User: An arginine stands out from a helix of large ribosomal subunit protein bL9 (rplI), flanked by hydrophobic and acidic side chains. I have an antibody Fv designed against that surface.

The target sequence is MDVILLEDVKTLGKKGQIVKINDGYARNYVLPKKLGIEATAKNLNDLKLARKREEKEAAEELAAAKELAAKIKECTVTVSMKTGEGGRTFGTVSTKEVAEEAKKQLGLDIDKKKMKLDVPIKALGNYIIQIKLHKDVTAELTVKVVEK

The starting design is VH: EVQLVESGGGLVQPGRSLRLSCTASGFTFSDHYMDWVRQAPGKGLEWVAEIRNKDPMYTTYYAESVKGRFTISRDDSKSIVYLQMNSLRTEDTALYYCARGSSDPKYRYFDYWGKGTTVTVSS VL: DIQMTQSPSSVSASVGDRVTITCRASQSISWWLNWYQQKPGKAPKLLIYYASELQSGVPSRFSGSGSGTDFTLTISSLQPEDFASYFCQQNWESPWTFGGGTKVEME

Here is the predicted structure of the unmutated complex.
């Protein structure tokens, strides 16, 4: 029986290979354990379509990430800091604070763990925070730090 | 145990808005996709919207019949999923279910459903 | 959009009967098909996913088979609690479409 392997099987071959095995071994072990499926024309076609589905879904995720990055590039989040005499600032602005204000001001749901600050925000001014939206997409969010 | 409780349904005139909420408990909410599925009186099931989890970025998807009018969102800190329904039409009249998607994105099944909340759009 | 066609629309059966419900997709969806049970006034309950995988807590009298365009849900020996409507749902691509349903009724 010709069988398409669905995973690596040390004694048989690697995932995706078509291997010829004994019918009894196929029917009593390989097929019931879901280590492979019979290499019929229908099953080969169904696996091809499954791969196309995975590729299409990955492309849609990438496209959505690029769209969101373009929108974020046009956005500004305002965050305030306490100032003392002479205009000195105290503390830093955290990614948690930025994520909270982005949700409040812009309706953006961003995981703070995907935010990266190159330089700690310790003073008033404009900053750019990088946000990893996807493996291949990084957005830039402008953060305006103002006096409280 | 897993619970999903919908609220926010009601009777509204065409062109008005409603916001549905679904409060989740009994599971790690942030690991799951969340969906809205509706059932018009005496009719079959219609998928409405999906919001994915934070990995990679809370991607949203909509049925064509609601695209541009409905917005799905979530708050992982409160374990709530929302459906903002604008410009409501009579054909939006249905029982709206909140449904939990699988934690494995390979499988797109709805393994837990709330009891639903009724939306009636009528003049 | 992928259209899901169920047959029959209803079936009359007795406790102990073997019941078979079919679902046909308008294009190949490989194994990406789920089955749900819905009792009157209740939410759907997942029975089977990935064409043939039995959901946890679902009795072994339920089974699914098929791939591509033609799928079957089988109840090997109907029980009193199995009188309900059954829906297939494709998860090959958005929008996630459902079949029209099959009502299993007491004879």
């Amino acid at each position: 029986m010709d069988v398409i392997l669905l995973e690596d099987v040390k004694t048989l071959g690697k995932k995706g290979q078509i291997v010829k095995i004994n019918d009894g071994y196929a029917r009593n072990y390989v097929l019931p354990k879901k280590l492979g499926i019979e290499a019929t024309a229908k099953n080969l076609n169904d696996l091809k379509l499954a791969r196309k589905r995975e590729e299409k879904e990955a492309a849609e995720e990438l496209a959505a990430a690029k769209e969101l990055a373009a929108k974020i590039k046009e956005c500004t989040v305002t965050v305030s800091m306490k100032t003392g005499e002479g205009g000195r600032t105290f503390g830093t602005v955290s990614t948690k604070e930025v994520a909270e204000e982005a949700k409040k001001q812009l309706g953006l749901d961003i995981d703070k763990k995907k935010m990266k600050l190159d330089v700690p925000i310790k003073a008033l001014g404009n900053y750019i925070i990088q946000i990893k939206l996807h493996k291949d997409v990084t957005a830039e969010l402008t953060v305006k730090v103002v006096e409280k | 145990e897993v619970q999903l409780v919908e609220s926010g349904g009601g009777l509204v005139q065409p062109g008005r808005s409603l916001r549905l909420s679904c409060t989740a408990s009994g599971f790690t909410f942030s690991d799951h996709y969340m969906d809205w599925v509706r059932q018009a009186p005496g009719k079959g099931l219609e998928w409405v919207a999906e919001i994915r989890n934070k990995d990679p970025m809370y991607t949203t998807y909509y049925a064509e019949s609601v695209k541009g009018r409905f917005t799905i969102s979530r708050d992982d800190s409160k374990s709530i999923v929302y459906l903002q329904m604008n410009s409501l039409r009579t054909e939006d009249t249905a029982l709206y279910y909140c449904a939990r998607g699988s934690s494995d994105p390979k499988y797109r099944y709805f393994d837990y459903w709330g009891k639903g909340t009724t939306v009636t759009v009528s003049s | 959009d992928i259209q899901m066609t169920q047959s029959p629309s209803s079936v009359s059966a007795s406790v102990g009967d073997r019941v078979t419900i079919t679902c046909r997709a308008s294009q190949s969806i490989s194994w990406w098909l789920n089955w749900y049970q819905q009792k009157p006034g209740k939410a759907p309950k997942l029975l089977i996913y990935y064409a043939s995988e039995l959901q946890s807590g679902v009795p072994s009298r339920f089974s699914g088979s098929g791939s591509g365009t033609d799928f079957t849900l089988t109840i090997s020996s109907l029980q009193p609690e199995d009188f309900a409507s059954y829906f297939c749902q494709q998860n090959w691509e958005s929008p996630w479409t459902f079949g029209g349903g099959t009502k299993v009724e007491m004879e």

How should I read the comparisons?

Advisor: All structures and outcomes here come from computation, with nothing measured at the bench. Each mutant is compared with the reference, the best design so far. Numbering runs sequentially along each chain, without an antibody scheme. Binder residues carry VH or VL, and unlabelled ones, such as that arginine, Arg53, belong to the target.

User: What does VL N91E do in CDR-L3?

Advisor: It comes out slightly behind in the prediction. VL Glu91 keeps the asparagine's backbone hydrogen bond to Arg53, but the pose shifts. VH Asp55 and VH Pro56 lose Lys114, and VH Met57 trades Leu68 for Leu133. New contacts, including a backbone bond from VH Lys106 to Arg53, apparently do not compensate.

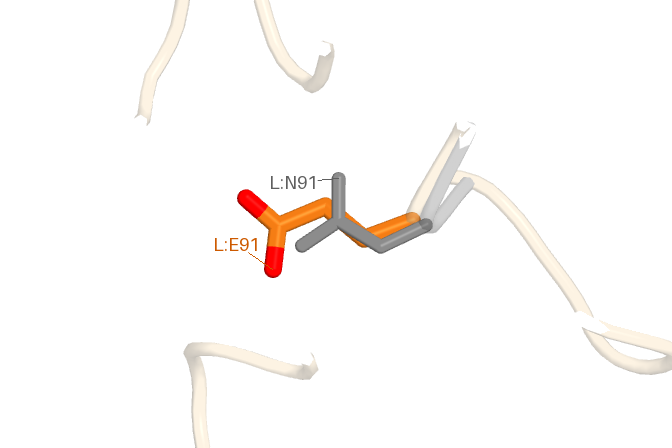
VL N91E, old side chain gray and new orange, with the old binder laid onto the new pose and no target residue (blue in other close-ups) near enough to draw. Here and below, any dashes link polar atoms that lie close in one sampled model; some don't hold up in repeat predictions, and the text doesn't count them.

User: And VH P56K in CDR-H2, together with VL N91D?

Advisor: Predicted binding is improved, and VH P56K/VL N91D becomes the reference. VH Pro56 makes a backbone hydrogen bond to Lys114, whereas the lysine lies against Glu61 and forms a salt bridge with it. VL Asp91 retains the backbone bond to Arg53, and VH Lys106 adds its own, while VH Asp55 loses its bridge to Lys114. The new charge pair plausibly helps, but neither edit is tested alone.

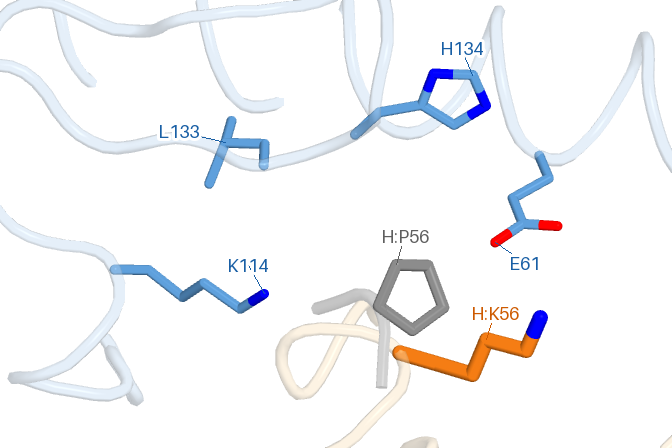
VH P56K with target Glu61, Lys114, Leu133 and His134.

User: What about VH P105N in CDR-H3?

Advisor: Predicted binding is essentially unchanged, so the proline stays. It has no steady target contact, while the asparagine hydrogen-bonds to Glu61 and, through its backbone, to Arg53. VL Ser67 loses a hydrogen bond to Lys42, which may offset those gains.

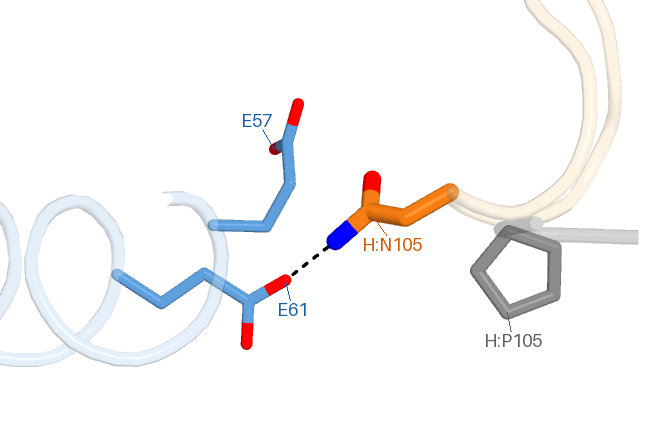
VH P105N with target Glu57 and Glu61.

User: How does VH P105G compare?

Advisor: It is computed to be unfavorable. The glycine only grazes Arg53, and the Fv adopts a different pose. Replacing a rigid proline may loosen the loop without supplying a side chain to anchor it.

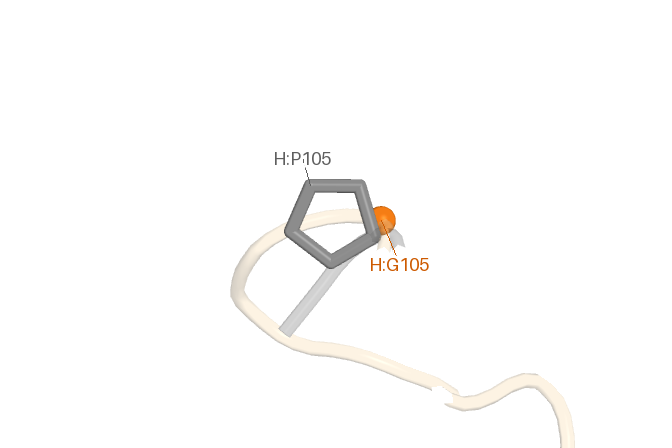
VH P105G, with the old binder laid onto the new pose and no target residue near enough to draw.

User: And VH P105S?

Advisor: This mutant is predicted to bind more tightly and becomes the reference. Unlike proline, the serine rests against Glu57 and hydrogen-bonds to Glu61. Asparagine also reaches Glu61 without a net gain, so the advantage may lie in how the small hydroxyl side chain fits beside both glutamates.

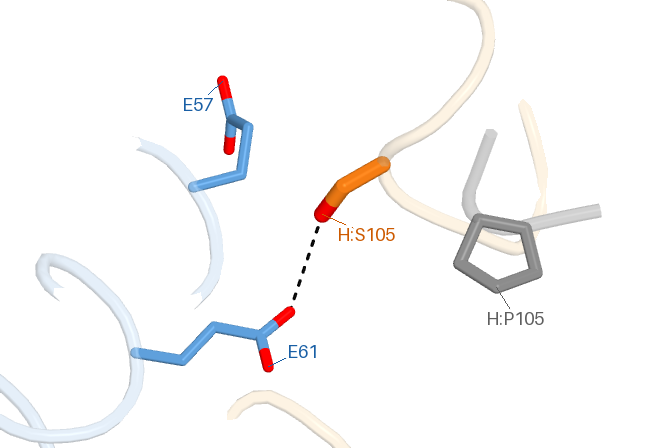
VH P105S with target Glu57 and Glu61.

User: What happens next door with VH K106Q?

Advisor: Predicted binding is greatly reduced. VH Lys106 bonds to Arg53 through its backbone, and with glutamine the complex has no reliable placement. Glutamine could offer the same backbone bond, so that contact does not explain the loss. The positive charge may matter near this acidic stretch of helix.

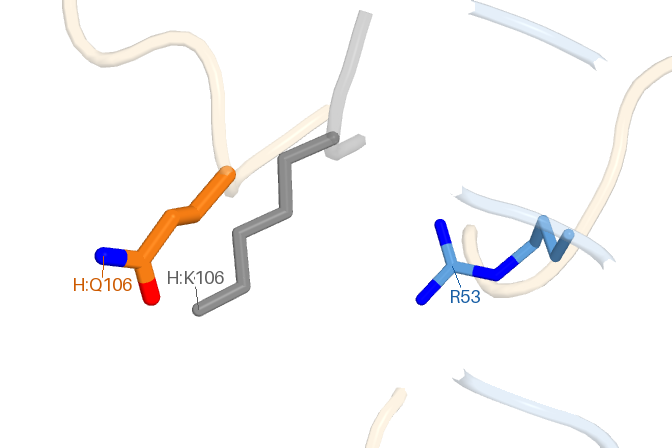
VH K106Q with target Arg53.

User: What about VL S30N in CDR-L1?

Advisor: It comes out far behind in the prediction. VL Ser30 sits against Asp46 and hydrogen-bonds to that residue's backbone, while the mutant yields no trustworthy pose. Such a close approach may leave too little room for an amide.

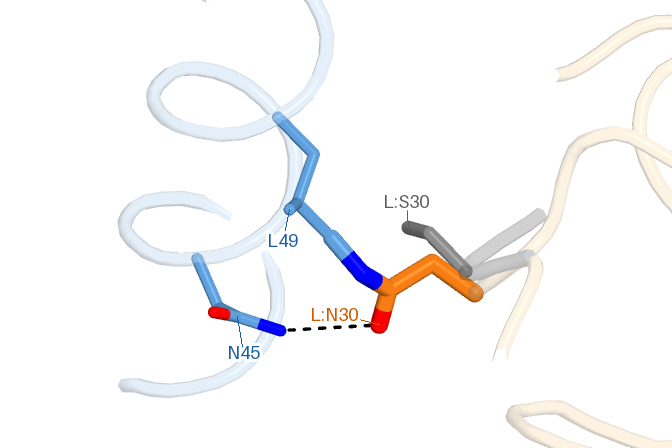
VL S30N with target Asn45 and Leu49, the old binder laid onto the new pose.

User: How does VL W92E fare in CDR-L3?

Advisor: The edit is computed to be strongly unfavorable. VL Trp92 covers Leu49, Ala50 and Arg53 and makes a backbone bond to the arginine. With glutamate, the binding arrangement becomes uncertain. An acid might seem a natural partner for Arg53, but it probably cannot replace a ring lying across this largely nonpolar surface.

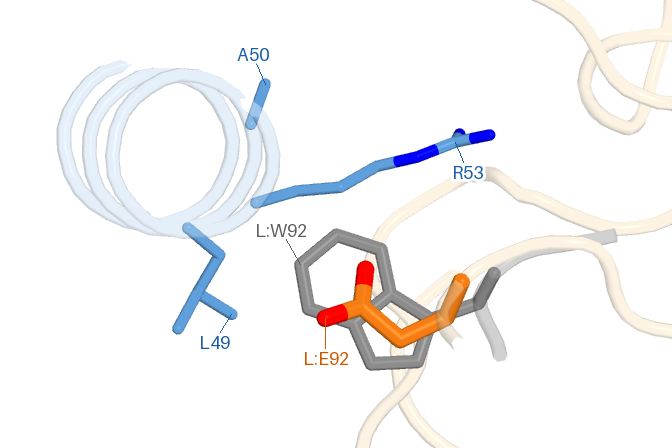
VL W92E with target Leu49, Ala50 and Arg53.

User: And VL E53W in CDR-L2?

Advisor: This mutant is predicted to bind more weakly. The salt bridge from VL Glu53 to Lys34 gives way to tryptophan packing against Leu6 and Lys34. Salt bridges appear elsewhere, but VH Met57 loses Leu68 and VH Ser105 loses Glu57, so the cost may be spread across the interface.

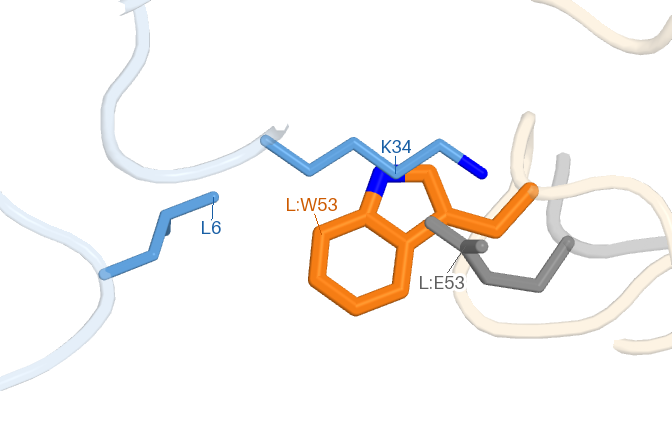
VL E53W with target Leu6 and Lys34.

User: What does VL W92Y do?

Advisor: It comes out ahead in the prediction and is carried forward. Tyrosine gives up the tryptophan's contact with Ala50, but keeps the packing against Leu49 and Arg53 and the backbone bond to Arg53. It adds a hydrogen bond to the backbone of Leu49, while VH Lys54 and VH Tyr58 gain polar contacts with Asp109. Given the glutamate result, this position seems to suit an aromatic ring, especially one with a well-placed hydrogen-bond donor.

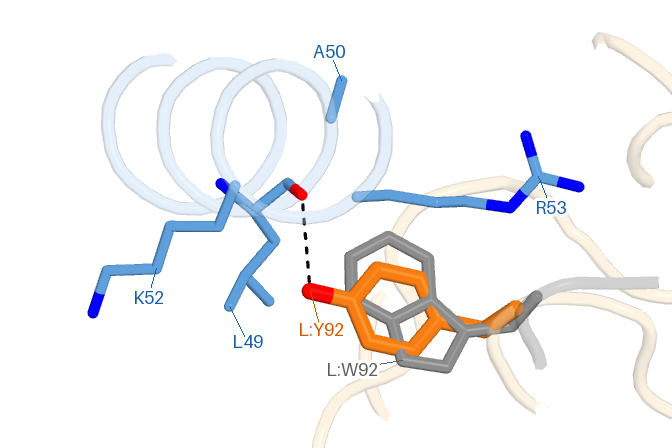
VL W92Y with target Leu49, Ala50, Lys52 and Arg53.

User: What about VL W32Y/S94K, spanning CDR-L1 and CDR-L3?

Advisor: Predicted binding is slightly improved, making this the reference. VL Tyr32 covers Ala50 and Arg53 as the tryptophan does. VL Lys94 replaces a serine with no steady contact and forms salt bridges with Glu57 and Glu60. Meanwhile VH Arg108 loses its bridge to Glu57 and the polar contacts with Asp109 disappear, perhaps limiting the gain. The two edits' contributions cannot be separated.

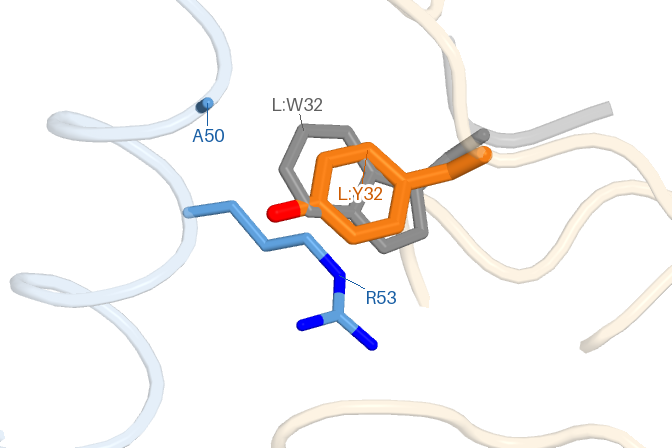
VL W32Y with target Ala50 and Arg53.

User: How does VL E53W behave on this reference?

Advisor: Here predicted binding is about the same, and the glutamate stays. Tryptophan again replaces the Lys34 salt bridge with packing, and VH Met57 loses Ala64. The Leu68 and Glu57 contacts lost with this edit earlier are spared, which may explain the milder outcome.

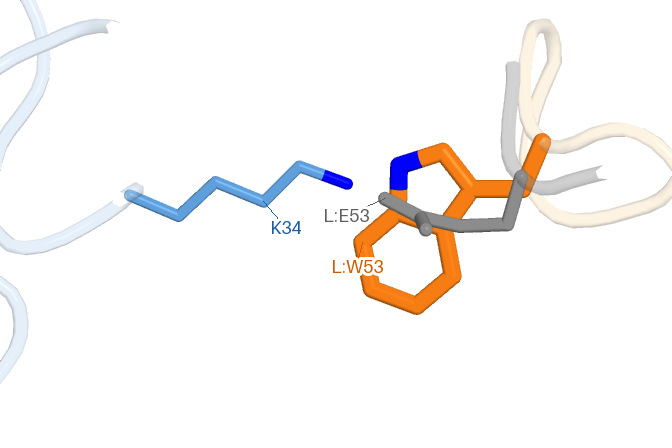
VL E53W with target Lys34.

User: What happens with VH M57F in CDR-H2?

Advisor: It comes out roughly level in the prediction and is not kept. Methionine touches Ala64, Ala65 and Leu68, while phenylalanine touches Ala65, Leu68 and Leu133, apparently an even hydrophobic exchange. Polar contacts with Asp109 return without a net benefit.

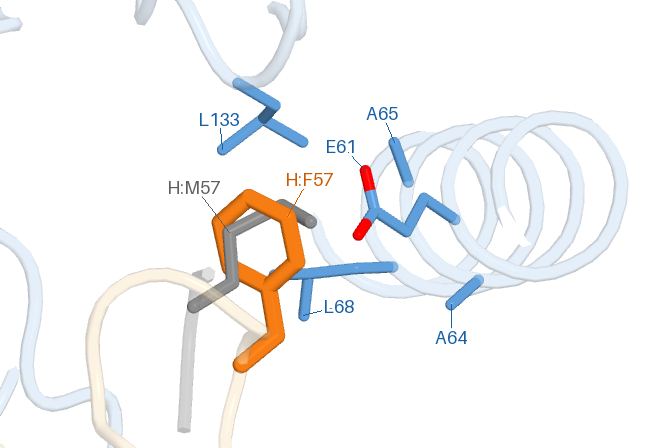
VH M57F with target Glu61, Ala64, Ala65, Leu68 and Leu133.

User: And VH M57I?

Advisor: That edit is computed to be favorable and joins the reference. Isoleucine also exchanges Ala64 for Leu133 while keeping Ala65 and Leu68. Its partners match phenylalanine's, so they do not explain the difference. A compact, branched side chain may simply fit the patch better.

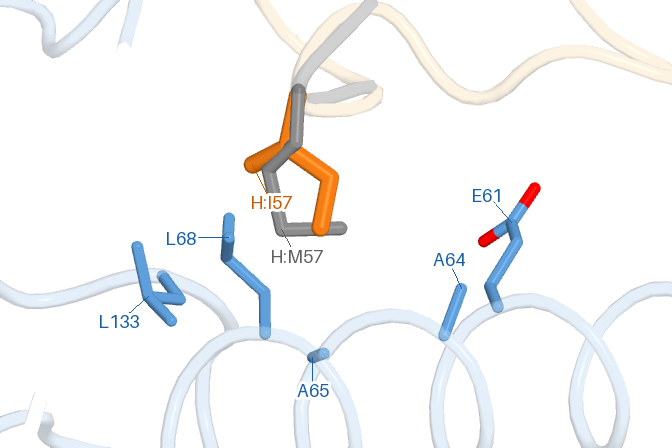
VH M57I with target Glu61, Ala64, Ala65, Leu68 and Leu133.

User: What about VH S105L/VL D91Q?

Advisor: Predicted binding is reduced. Both positions keep their backbone bonds to Arg53, and VH Leu105 still touches Glu57, but it lacks the hydroxyl that bonds to Glu61. VH Lys106 also loses its bond to Arg53. Losing the hydroxyl, or the negative charge near the arginine, could be responsible, and this pair cannot tell us which.

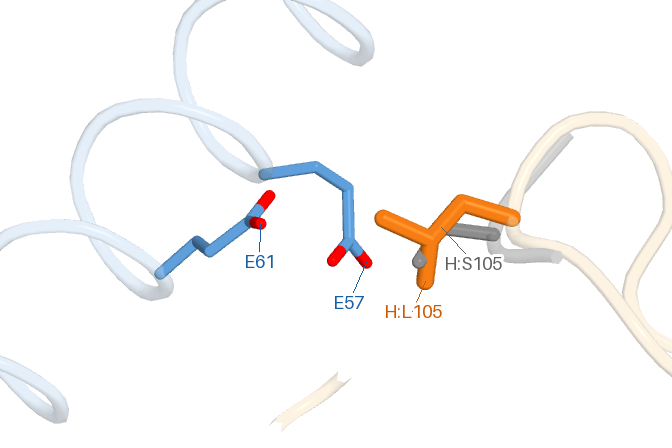
VH S105L with target Glu57 and Glu61.

User: How does VL W31P fare in CDR-L1?

Advisor: It is predicted to bind more weakly. VL Trp31 spreads over Ile37, Asp46 and Leu47, whereas proline reaches only Asp46. The hydrogen bond from VL Ser30 moves from the backbone of Asp46 to its side chain, and VH Ser105 loses Glu57 and Glu61. The large ring probably provides hydrophobic cover and helps seat the Fv.

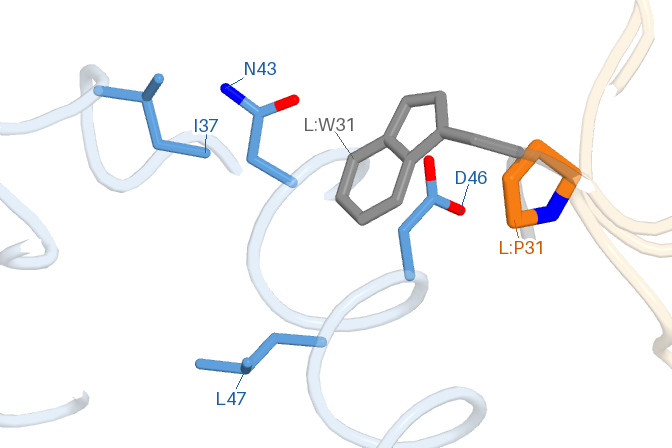
VL W31P with target Ile37, Asn43, Asp46 and Leu47.

User: Which design is best overall?

Advisor: The one carrying VH P56K/M57I/P105S and VL W32Y/N91D/W92Y/S94K. It comes out far ahead of the start in the prediction, with a confidently modelled interface.

Its sequence is VH: EVQLVESGGGLVQPGRSLRLSCTASGFTFSDHYMDWVRQAPGKGLEWVAEIRNKDKIYTTYYAESVKGRFTISRDDSKSIVYLQMNSLRTEDTALYYCARGSSDSKYRYFDYWGKGTTVTVSS VL: DIQMTQSPSSVSASVGDRVTITCRASQSISWYLNWYQQKPGKAPKLLIYYASELQSGVPSRFSGSGSGTDFTLTISSLQPEDFASYFCQQDYEKPWTFGGGTKVEME

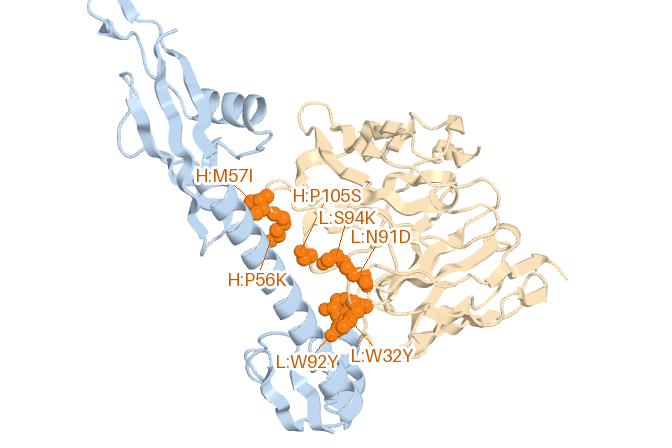
The whole final complex, target pale blue and binder pale orange, with side chains that differ from the start as orange spheres.

User: So what does this target want from a binder?

Advisor: The predictions favor surrounding Arg53 with aromatic rings from VL Tyr32 and VL Tyr92, and with backbone hydrogen bonds from VL Asp91, VL Tyr92, VH Ser105 and VH Lys106. On one side, they favor small VL Ser30 against Asp46 and broad VL Trp31 over Ile37 and Leu47. On the other, Glu57, Glu60 and Glu61 are met by the hydroxyl of VH Ser105 and the positive charges of VH Lys56 and VL Lys94, though each lysine arrives with another edit. Beyond them, branched, hydrophobic VH Ile57 suits Ala65, Leu68 and Leu133.

The predictions argue most strongly against an acid in place of the ring at VL 92, asparagine at VL 30 and glutamine at VH 106. They also disfavor glycine at VH 105 and proline at VL 31, and show no benefit from a large aromatic at VL 53 or VH 57.